The starting design is a 114-residue nanobody that sits against the β-strands of a fatty acid-binding protein-like target from Psoroptidia mites.

Target: MAQVIPNDERFFGKFKLISSDNFDAFLKEIGVGFMQRKAANLASPDLELIKEEDGWTTIKVKTPIKNVVNRFKLGEFFQETRVDGKVCKSKVTFEPPNKFIQMQWDDNLEIKYVREFVDNKINVTSTCNGVECLRVYERADK

Starting nanobody: QVQLVESGGGLVQVGGSLRLSCVVSGSVGNDYIMGWYRQAPGKRREMVADITVGGFARYAGSVKGRFTISRDNAKKTSYLQMNNVKPEDTGVYYCRLISWDDYWGQGTQVTVSS

The two are predicted to dock like this:
Amino acid sequence: MAQVIPNDERFFGKFKLISSDNFDAFLKEIGVGFMQRKAANLASPDLELIKEEDGWTTIKVKTPIKNVVNRFKLGEFFQETRVDGKVCKSKVTFEPPNKFIQMQWDDNLEIKYVREFVDNKINVTSTCNGVECLRVYERADK
Amino acid sequence: QVQLVESGGGLVQVGGSLRLSCVVSGSVGNDYIMGWYRQAPGKRREMVADITVGGFARYAGSVKGRFTISRDNAKKTSYLQMNNVKPEDTGVYYCRLISWDDYWGQGTQVTVSS
Repeated sequence: MAQVIPNDERFFGKFKLISSDNFDAFLKEIGVGFMQRKAANLASPDLELIKEEDGWTTIKVKTPIKNVVNRFKLGEFFQETRVDGKVCKSKVTFEPPNKFIQMQWDDNLEIKYVREFVDNKINVTSTCNGVECLRVYERADK
Repeated sequence: QVQLVESGGGLVQVGGSLRLSCVVSGSVGNDYIMGWYRQAPGKRREMVADITVGGFARYAGSVKGRFTISRDNAKKTSYLQMNNVKPEDTGVYYCRLISWDDYWGQGTQVTVSS
């Protein structure tokens, strides 16, 4: 059965990055080059999550340098471009009551992102080969 | 100011083909999704197909195998090739561009007749 995102406004809206721990080490582990890591570590992205019709979700990321847009349905593969330009395959599933699990693959790596929605924040834990990063976003639209 | 201009709608016989085009004017950056949506009378607007800037296309189940979406990034244009059309394909077809901002065209009518 296809998963359906709960009709819960907590999971949608605008968010700003407020903390980042171990991001450079994570980016290095997944193979992001020095120049792209410098840019990514300096970016303070705005994030927007939009509930679409028919089970689609749109995710928008804005930084001073560039904007990125993706769309997905829970349980279905989609392609996205990593900060270093590498095209990856991803799938997002929902773990009730408040977690979205994203698995991301390239030819050599399996990367996991856990987005946990707690109060007005998103705790994003990123893991690859045992290297773990925590980035926290805070709601910015209310 | 960004505008989306659709063309190619009209009357087509069952089993026939029709090609829709959507041209984007204005500045939209280099990462945006283009899509086609449709709305039949009395029904909700539904996604037909969309395509990423890298060319990864997705389709509604009802059109898979019959419709093909494509895009020309240099011309900022998306195309919807509609083959083997059916009466249920009748409706107003809307072009959508999703970037940081979200844009819609005014729609073009497609009518499938026997």

The structures and binding effects here are all a prediction model's best guesses, and none has been measured. Numbering runs sequentially along each chain and follows no antibody scheme.

Target Arg71 lies at the heart of the site, where binder Asp50 forms a salt bridge with it, Tyr37 offers a hydrogen bond, and Ile33 and Ile98 pack alongside. Binder Arg44 and Arg96 pair with target Glu53 and Glu52 respectively, while binder Met47 and Arg58 rest on target Trp56. From CDR1, Asp31 hydrogen-bonds to the backbone of target Val69, and from CDR3, Ser99 and Trp100 make backbone hydrogen bonds to target Lys60. This design is the first baseline.

## Variant 1: positions 53 and 100

Here's my read on valine 53 to arginine with tryptophan 100 to phenylalanine: a large predicted loss in affinity. Binder Val53 has no steady partner, but Trp100 lies across target Asp46, Glu48 and Lys60 through Lys62. A smaller ring may cover that patch poorly, though the variant cannot be placed reliably and the new charge could also matter. The baseline stays.

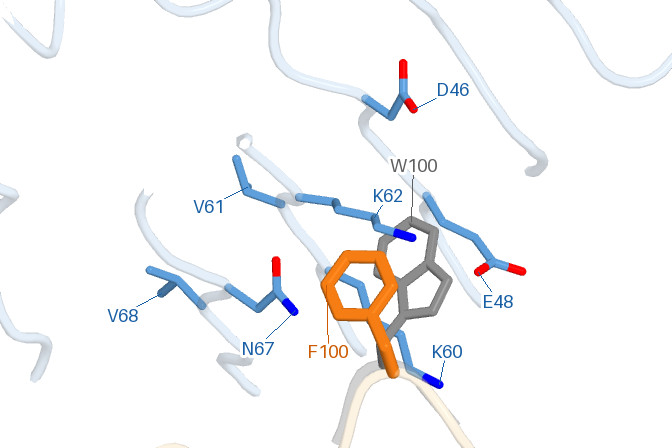
Tryptophan 100 to phenylalanine near target Lys60 and Lys62, with the old side chain gray, the new one orange and target residues blue. Throughout, dashed lines are the polar contacts of just the one model drawn; the discussion ignores those that don't recur across predictions.

## Variant 2: positions 30 and 99

With asparagine 30 to aspartate and serine 99 to glycine, predicted binding improves greatly. Position 30 has no steady contact before or after. Gly99 keeps the backbone hydrogen bond to target Lys60 and adds one to Asn67. Binder Trp100 gives up packing on target Glu48 and Lys60 but gains a backbone bond to Lys62, binder Asp102 gains a salt bridge with target Lys60, and binder Ile98 leaves target Val69.

Glycine's flexibility plausibly lets CDR3 settle differently, although neither mutation is tested alone. Both enter the baseline.

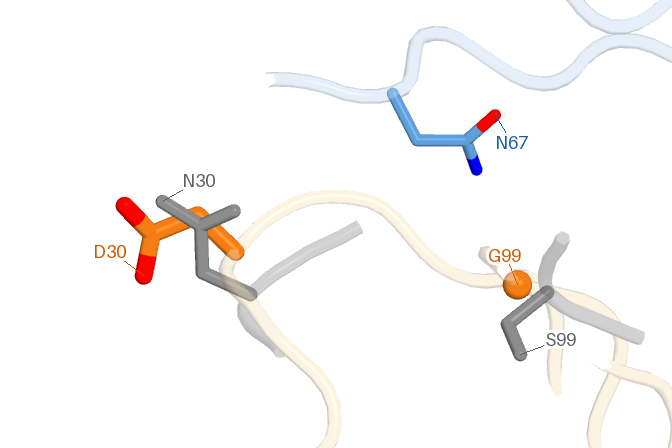
Serine 99 to glycine and asparagine 30 to aspartate, with target Asn67.

## Variant 3: positions 58 and 96

The variant with arginine 58 to tryptophan and arginine 96 to tyrosine is modelled as a badly compromised binder. Both arginines sit near the like charge of target Arg71, but Arg58 also bonds to its backbone, and Arg96 pairs with target Glu52. No trustworthy pose emerges, so I can only infer that those interactions outweigh the repulsion. Both arginines stay.

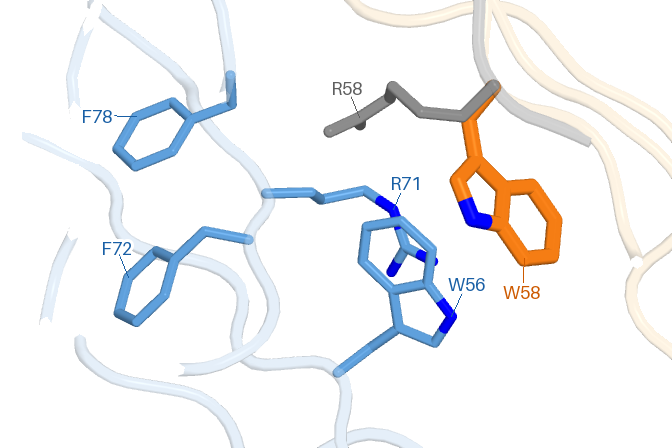
Arginine 58 to tryptophan, overlaid on the earlier pose near target Trp56 and Arg71.

## Variant 4: positions 32 and 33

Introduce tyrosine 32 to alanine and isoleucine 33 to methionine, and you get a steep decline in predicted binding. Tyr32 only grazes target Val69, and alanine has no steady contact. Ile33 spans target Val69, Asn70 and Arg71, whereas methionine reaches only Arg71.

Binder Asp31 gains a salt bridge with target Lys66 but loses its hold on Val68 and the Val69 backbone, suggesting that CDR1 has slipped. The baseline stands.

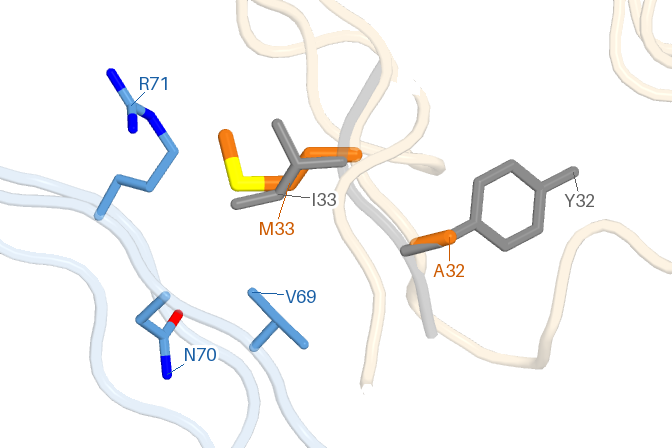
Isoleucine 33 to methionine and tyrosine 32 to alanine beside target Val69, Asn70 and Arg71.

## Variant 5: positions 99 and 100

Glycine 99 to arginine with tryptophan 100 to aspartate leaves the nanobody a far weaker predicted binder. In the baseline, both residues make backbone hydrogen bonds, and Trp100 leans on target Lys62, Thr63 and Asn67. The variant has no dependable pose, but lost flexibility and lost aromatic surface are both reasonable suspects. Neither mutation is kept.

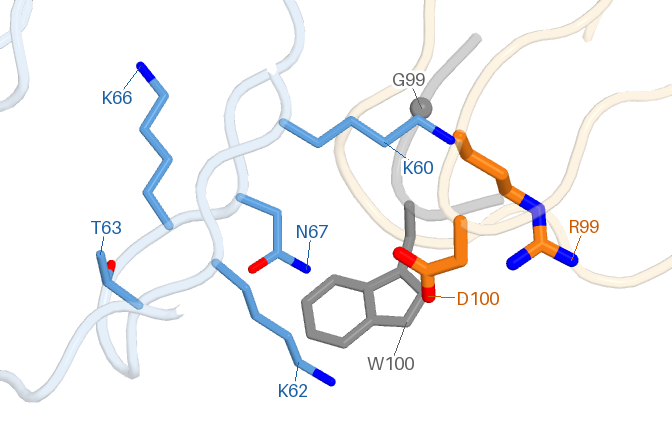
Glycine 99 to arginine and tryptophan 100 to aspartate near target Lys60, Lys62 and Asn67.

## Variant 6: positions 33 and 58

My read on isoleucine 33 to valine with arginine 58 to glutamate is a large drop in computed affinity. The shorter Val33 keeps target Val69 but loses Asn70 and Arg71. Glu58 still touches target Trp56 but, despite its complementary charge, forms no salt bridge with Arg71, and the backbone hydrogen bond disappears. Both positions thus let go of Arg71, which may explain the drop. The pair is discarded.

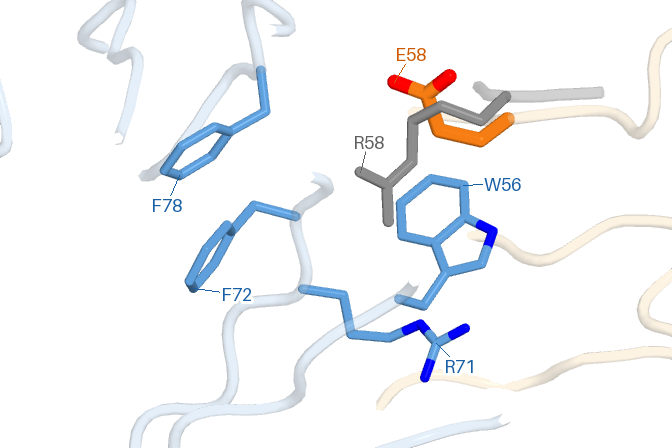
Arginine 58 to glutamate beside target Trp56 and Arg71.

## Variant 7: positions 31 and 56

For aspartate 31 to asparagine and phenylalanine 56 to isoleucine, modelled binding worsens sharply. Asp31 touches target Val68 and bonds to the Val69 backbone, while Asn31 moves over to target Asn67. Phe56 covers target Phe78 and Gln79, while isoleucine retains only Gln79. Either the shifted bond or the lost aromatic pairing could be responsible, and the baseline is unchanged.

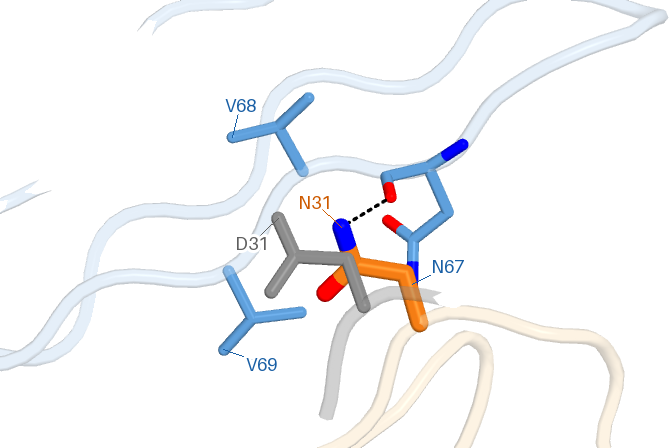
Aspartate 31 to asparagine along target Asn67, Val68 and Val69.

## Variant 8: positions 56 and 102

Carrying phenylalanine 56 to tyrosine and aspartate 102 to leucine, the nanobody behaves as a much poorer binder in the prediction. Leucine cannot replace Asp102's salt bridge with target Lys60, and tyrosine brings a hydroxyl to the ring that meets target Phe78. The pose is too uncertain to show which matters, and both mutations are dropped.

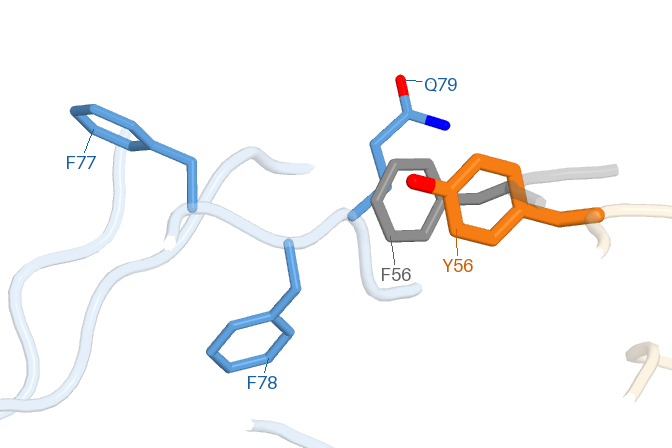
Phenylalanine 56 to tyrosine near target Phe77, Phe78 and Gln79.

## Variant 9: positions 31 and 33

Mutate aspartate 31 to leucine and isoleucine 33 to valine, and expected binding falls a long way. There is no reliable placement to inspect. Still, leucine's side chain cannot hydrogen-bond to the target Val69 backbone, and valine already showed a shorter reach in variant 6. The baseline stays.

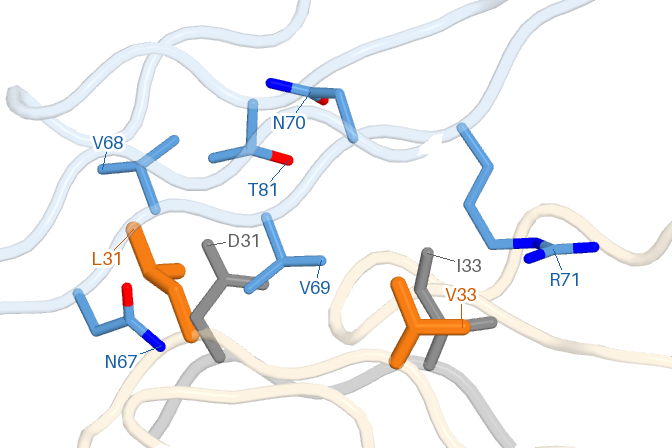
Aspartate 31 to leucine and isoleucine 33 to valine along target Asn67 through Arg71.

## Variant 10: positions 33 and 56

Isoleucine 33 to phenylalanine with phenylalanine 56 to valine leaves predicted binding much weaker. Phe33 touches the same three target residues as isoleucine, so the contacts reveal no penalty there. Val56 loses target Phe78 and only brushes Gln79, making it the more visible suspect, though the effects are not separated. Neither goes forward.

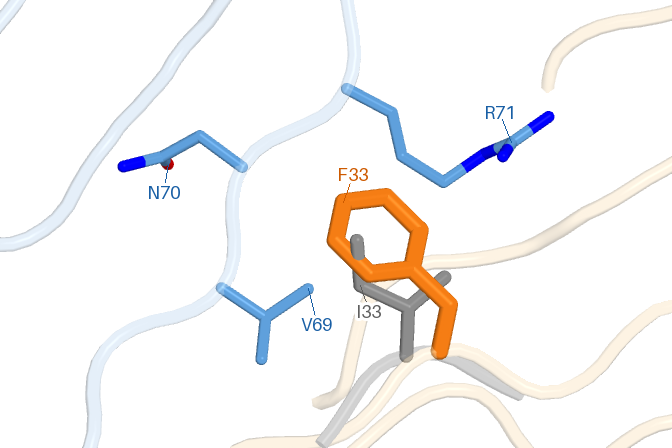
Isoleucine 33 to phenylalanine against target Val69, Asn70 and Arg71.

## Variant 11: positions 98 and 101

I read isoleucine 98 to tryptophan with aspartate 101 to tryptophan as a large loss in predicted affinity. In the baseline, Ile98 rests against target Arg71 and Asp101 just skims target Lys60. Two bulky rings may crowd CDR3, but without a convincing pose that remains a guess. The baseline holds.

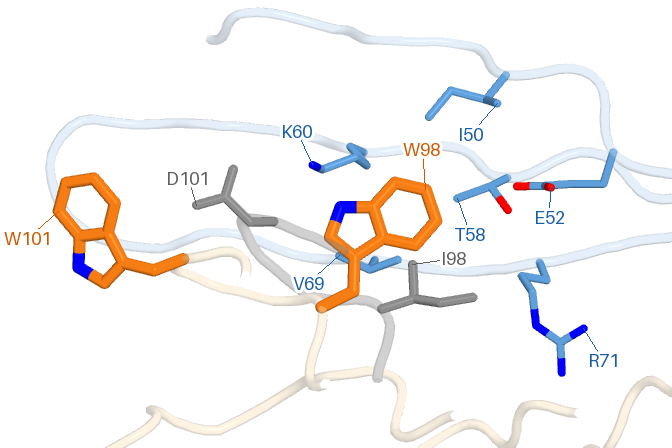
Isoleucine 98 and aspartate 101, each to tryptophan, near target Lys60, Val69 and Arg71.

## Variant 12: positions 50 and 58

After aspartate 50 to serine and arginine 58 to lysine, computed binding is far worse. Serine removes the charge that pairs with target Arg71. Lysine stays positive but lacks arginine's flat, hydrogen-bonding head. Keeping a repulsion while deleting an attraction could be costly, though the model settles on no clear pose. Both are rejected.

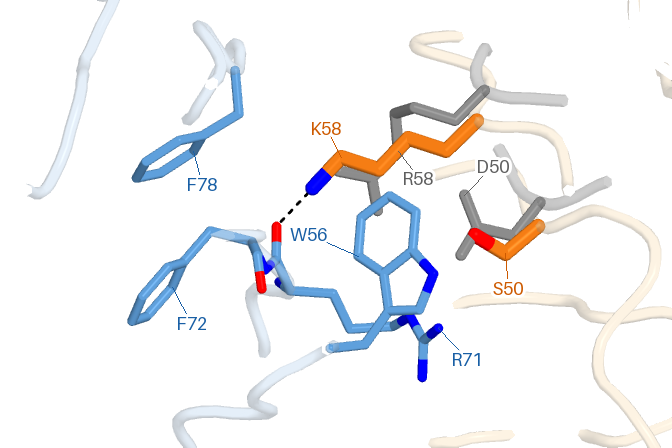
Aspartate 50 to serine and arginine 58 to lysine near target Trp56 and Arg71.

## Variant 13: positions 50 and 58 revisited

The variant combining aspartate 50 to asparagine and arginine 58 to leucine is predicted to be a severely compromised binder. This time both charges near target Arg71 go, and the placement is again unreliable. Removing the repulsion apparently cannot pay for losing the salt bridge and the backbone hydrogen bond. Asp50 and Arg58 remain.

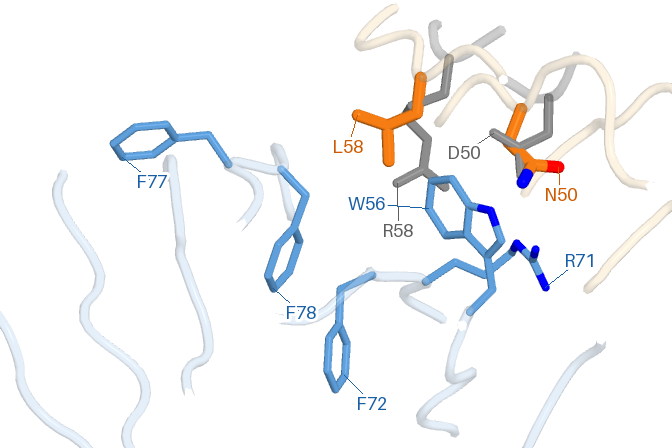
Aspartate 50 to asparagine and arginine 58 to leucine near target Trp56, Arg71 and Phe78.

## Variant 14: positions 31 and 56 revisited

Introduce aspartate 31 to lysine and phenylalanine 56 to proline, and modelled binding declines steeply. Lysine reverses the charge at the contact with target Val69, near target Lys66. Proline removes the ring facing target Phe78 and restricts the CDR2 backbone. Either could hurt, but no firm pose confirms it. The baseline stands.

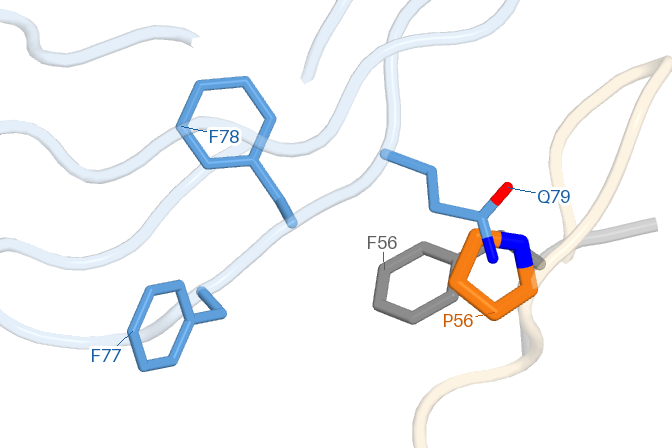
Phenylalanine 56 to proline, overlaid on the earlier pose near target Phe78 and Gln79.

## Variant 15: positions 30 and 53

Aspartate 30 to asparagine with valine 53 to isoleucine leaves the nanobody a stronger predicted binder. Where Asp30 has no steady partner, Asn30 lies against target Lys66 and hydrogen-bonds to the Asn67 backbone. Binder Asp31 adds packing and a backbone bond to target Asn67, while binder Arg58 loses its packing on target Arg71.

Position 53 makes no steady contact either way. However, Asn30 had none in the starting design, so its new role may depend on Gly99 or Ile53. Both mutations join the baseline.

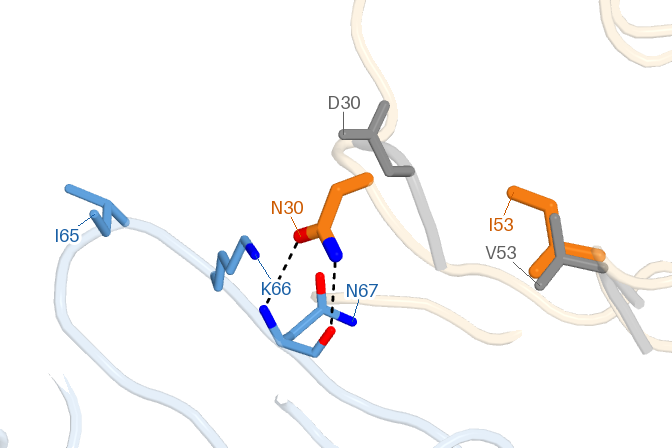
Aspartate 30 to asparagine and valine 53 to isoleucine, with target Ile65, Lys66 and Asn67.

## Variant 16: positions 31 and 99

My read on aspartate 31 to serine with glycine 99 to serine is a large fall in expected affinity. Ser31 merely brushes the target strand that Asp31 grips, and binder Asn30 loses both its contacts. Ser99 keeps the backbone bond to target Lys60, but binder Trp100 loses its bond to target Lys62. Both loops seem to loosen despite some new packing elsewhere, and the baseline is kept.

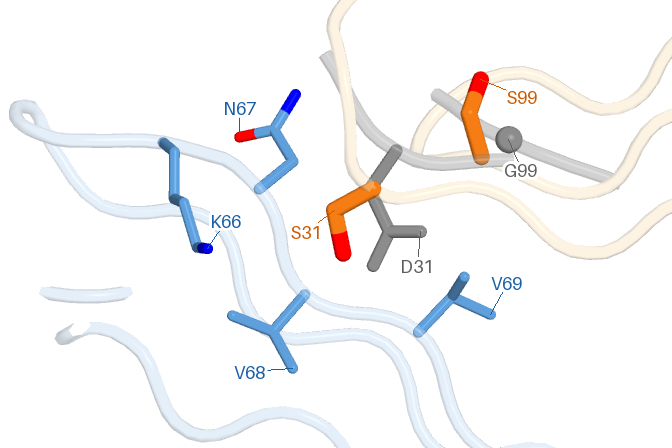
Aspartate 31 and glycine 99, each to serine, near target Lys66 through Val69.

## Variant 17: positions 30 and 31

With asparagine 30 to glutamine and aspartate 31 to glycine, predicted binding worsens greatly. The baseline pair holds target Lys66 through Val69. Glutamine may be too long for the same hydrogen bond and glycine has no side chain to offer, though the variant's pose is unresolved. Neither is adopted.

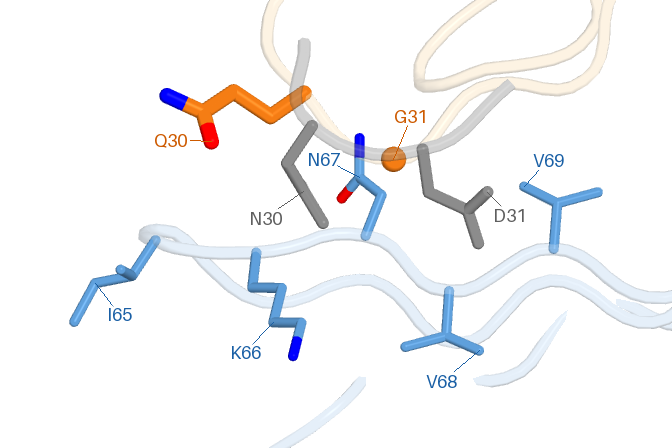
Asparagine 30 to glutamine and aspartate 31 to glycine along target Ile65 through Val69.

## What this target wants

The best design is variant 15, which is predicted to bind far better than the start. With position 30 back to asparagine, its net mutations are valine 53 to isoleucine and serine 99 to glycine.

Final nanobody: QVQLVESGGGLVQVGGSLRLSCVVSGSVGNDYIMGWYRQAPGKRREMVADITIGGFARYAGSVKGRFTISRDNAKKTSYLQMNNVKPEDTGVYYCRLIGWDDYWGQGTQVTVSS

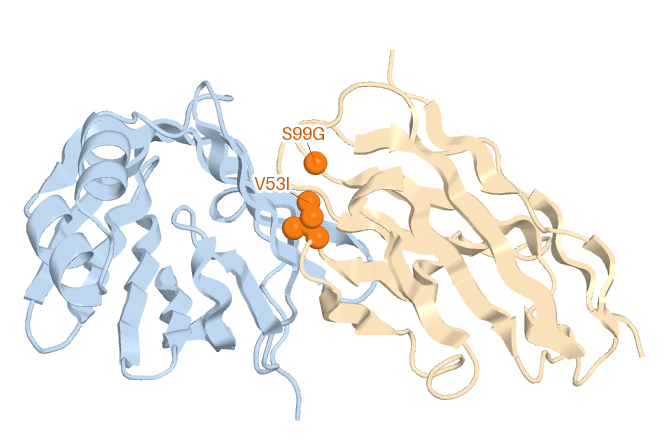
The final complex, with the target pale blue, the binder pale orange and side chains that differ from the start as orange spheres.

The mutations all came in pairs, so preferences at single positions are inferences. Along target Lys66 through Arg71, the predictions favor short hydrogen-bonding side chains at binder Asn30 and Asp31, followed by the branched hydrophobe Ile33. Around target Arg71 and Trp56, they favor an acid at binder position 50 and arginine at 58, with Phe56 reaching target Phe78. In CDR3, they favor flexible Gly99 beside a large aromatic Trp100. They also favor retaining the salt bridges from binder Arg96 and Asp102 to target Glu52 and Lys60.

The predictions argue against shrinking the packing residues, adding bulk at binder positions 98 and 101, or replacing an arginine merely because a like charge is nearby. Even conservative swaps deserve caution where a side chain bonds to the target's backbone.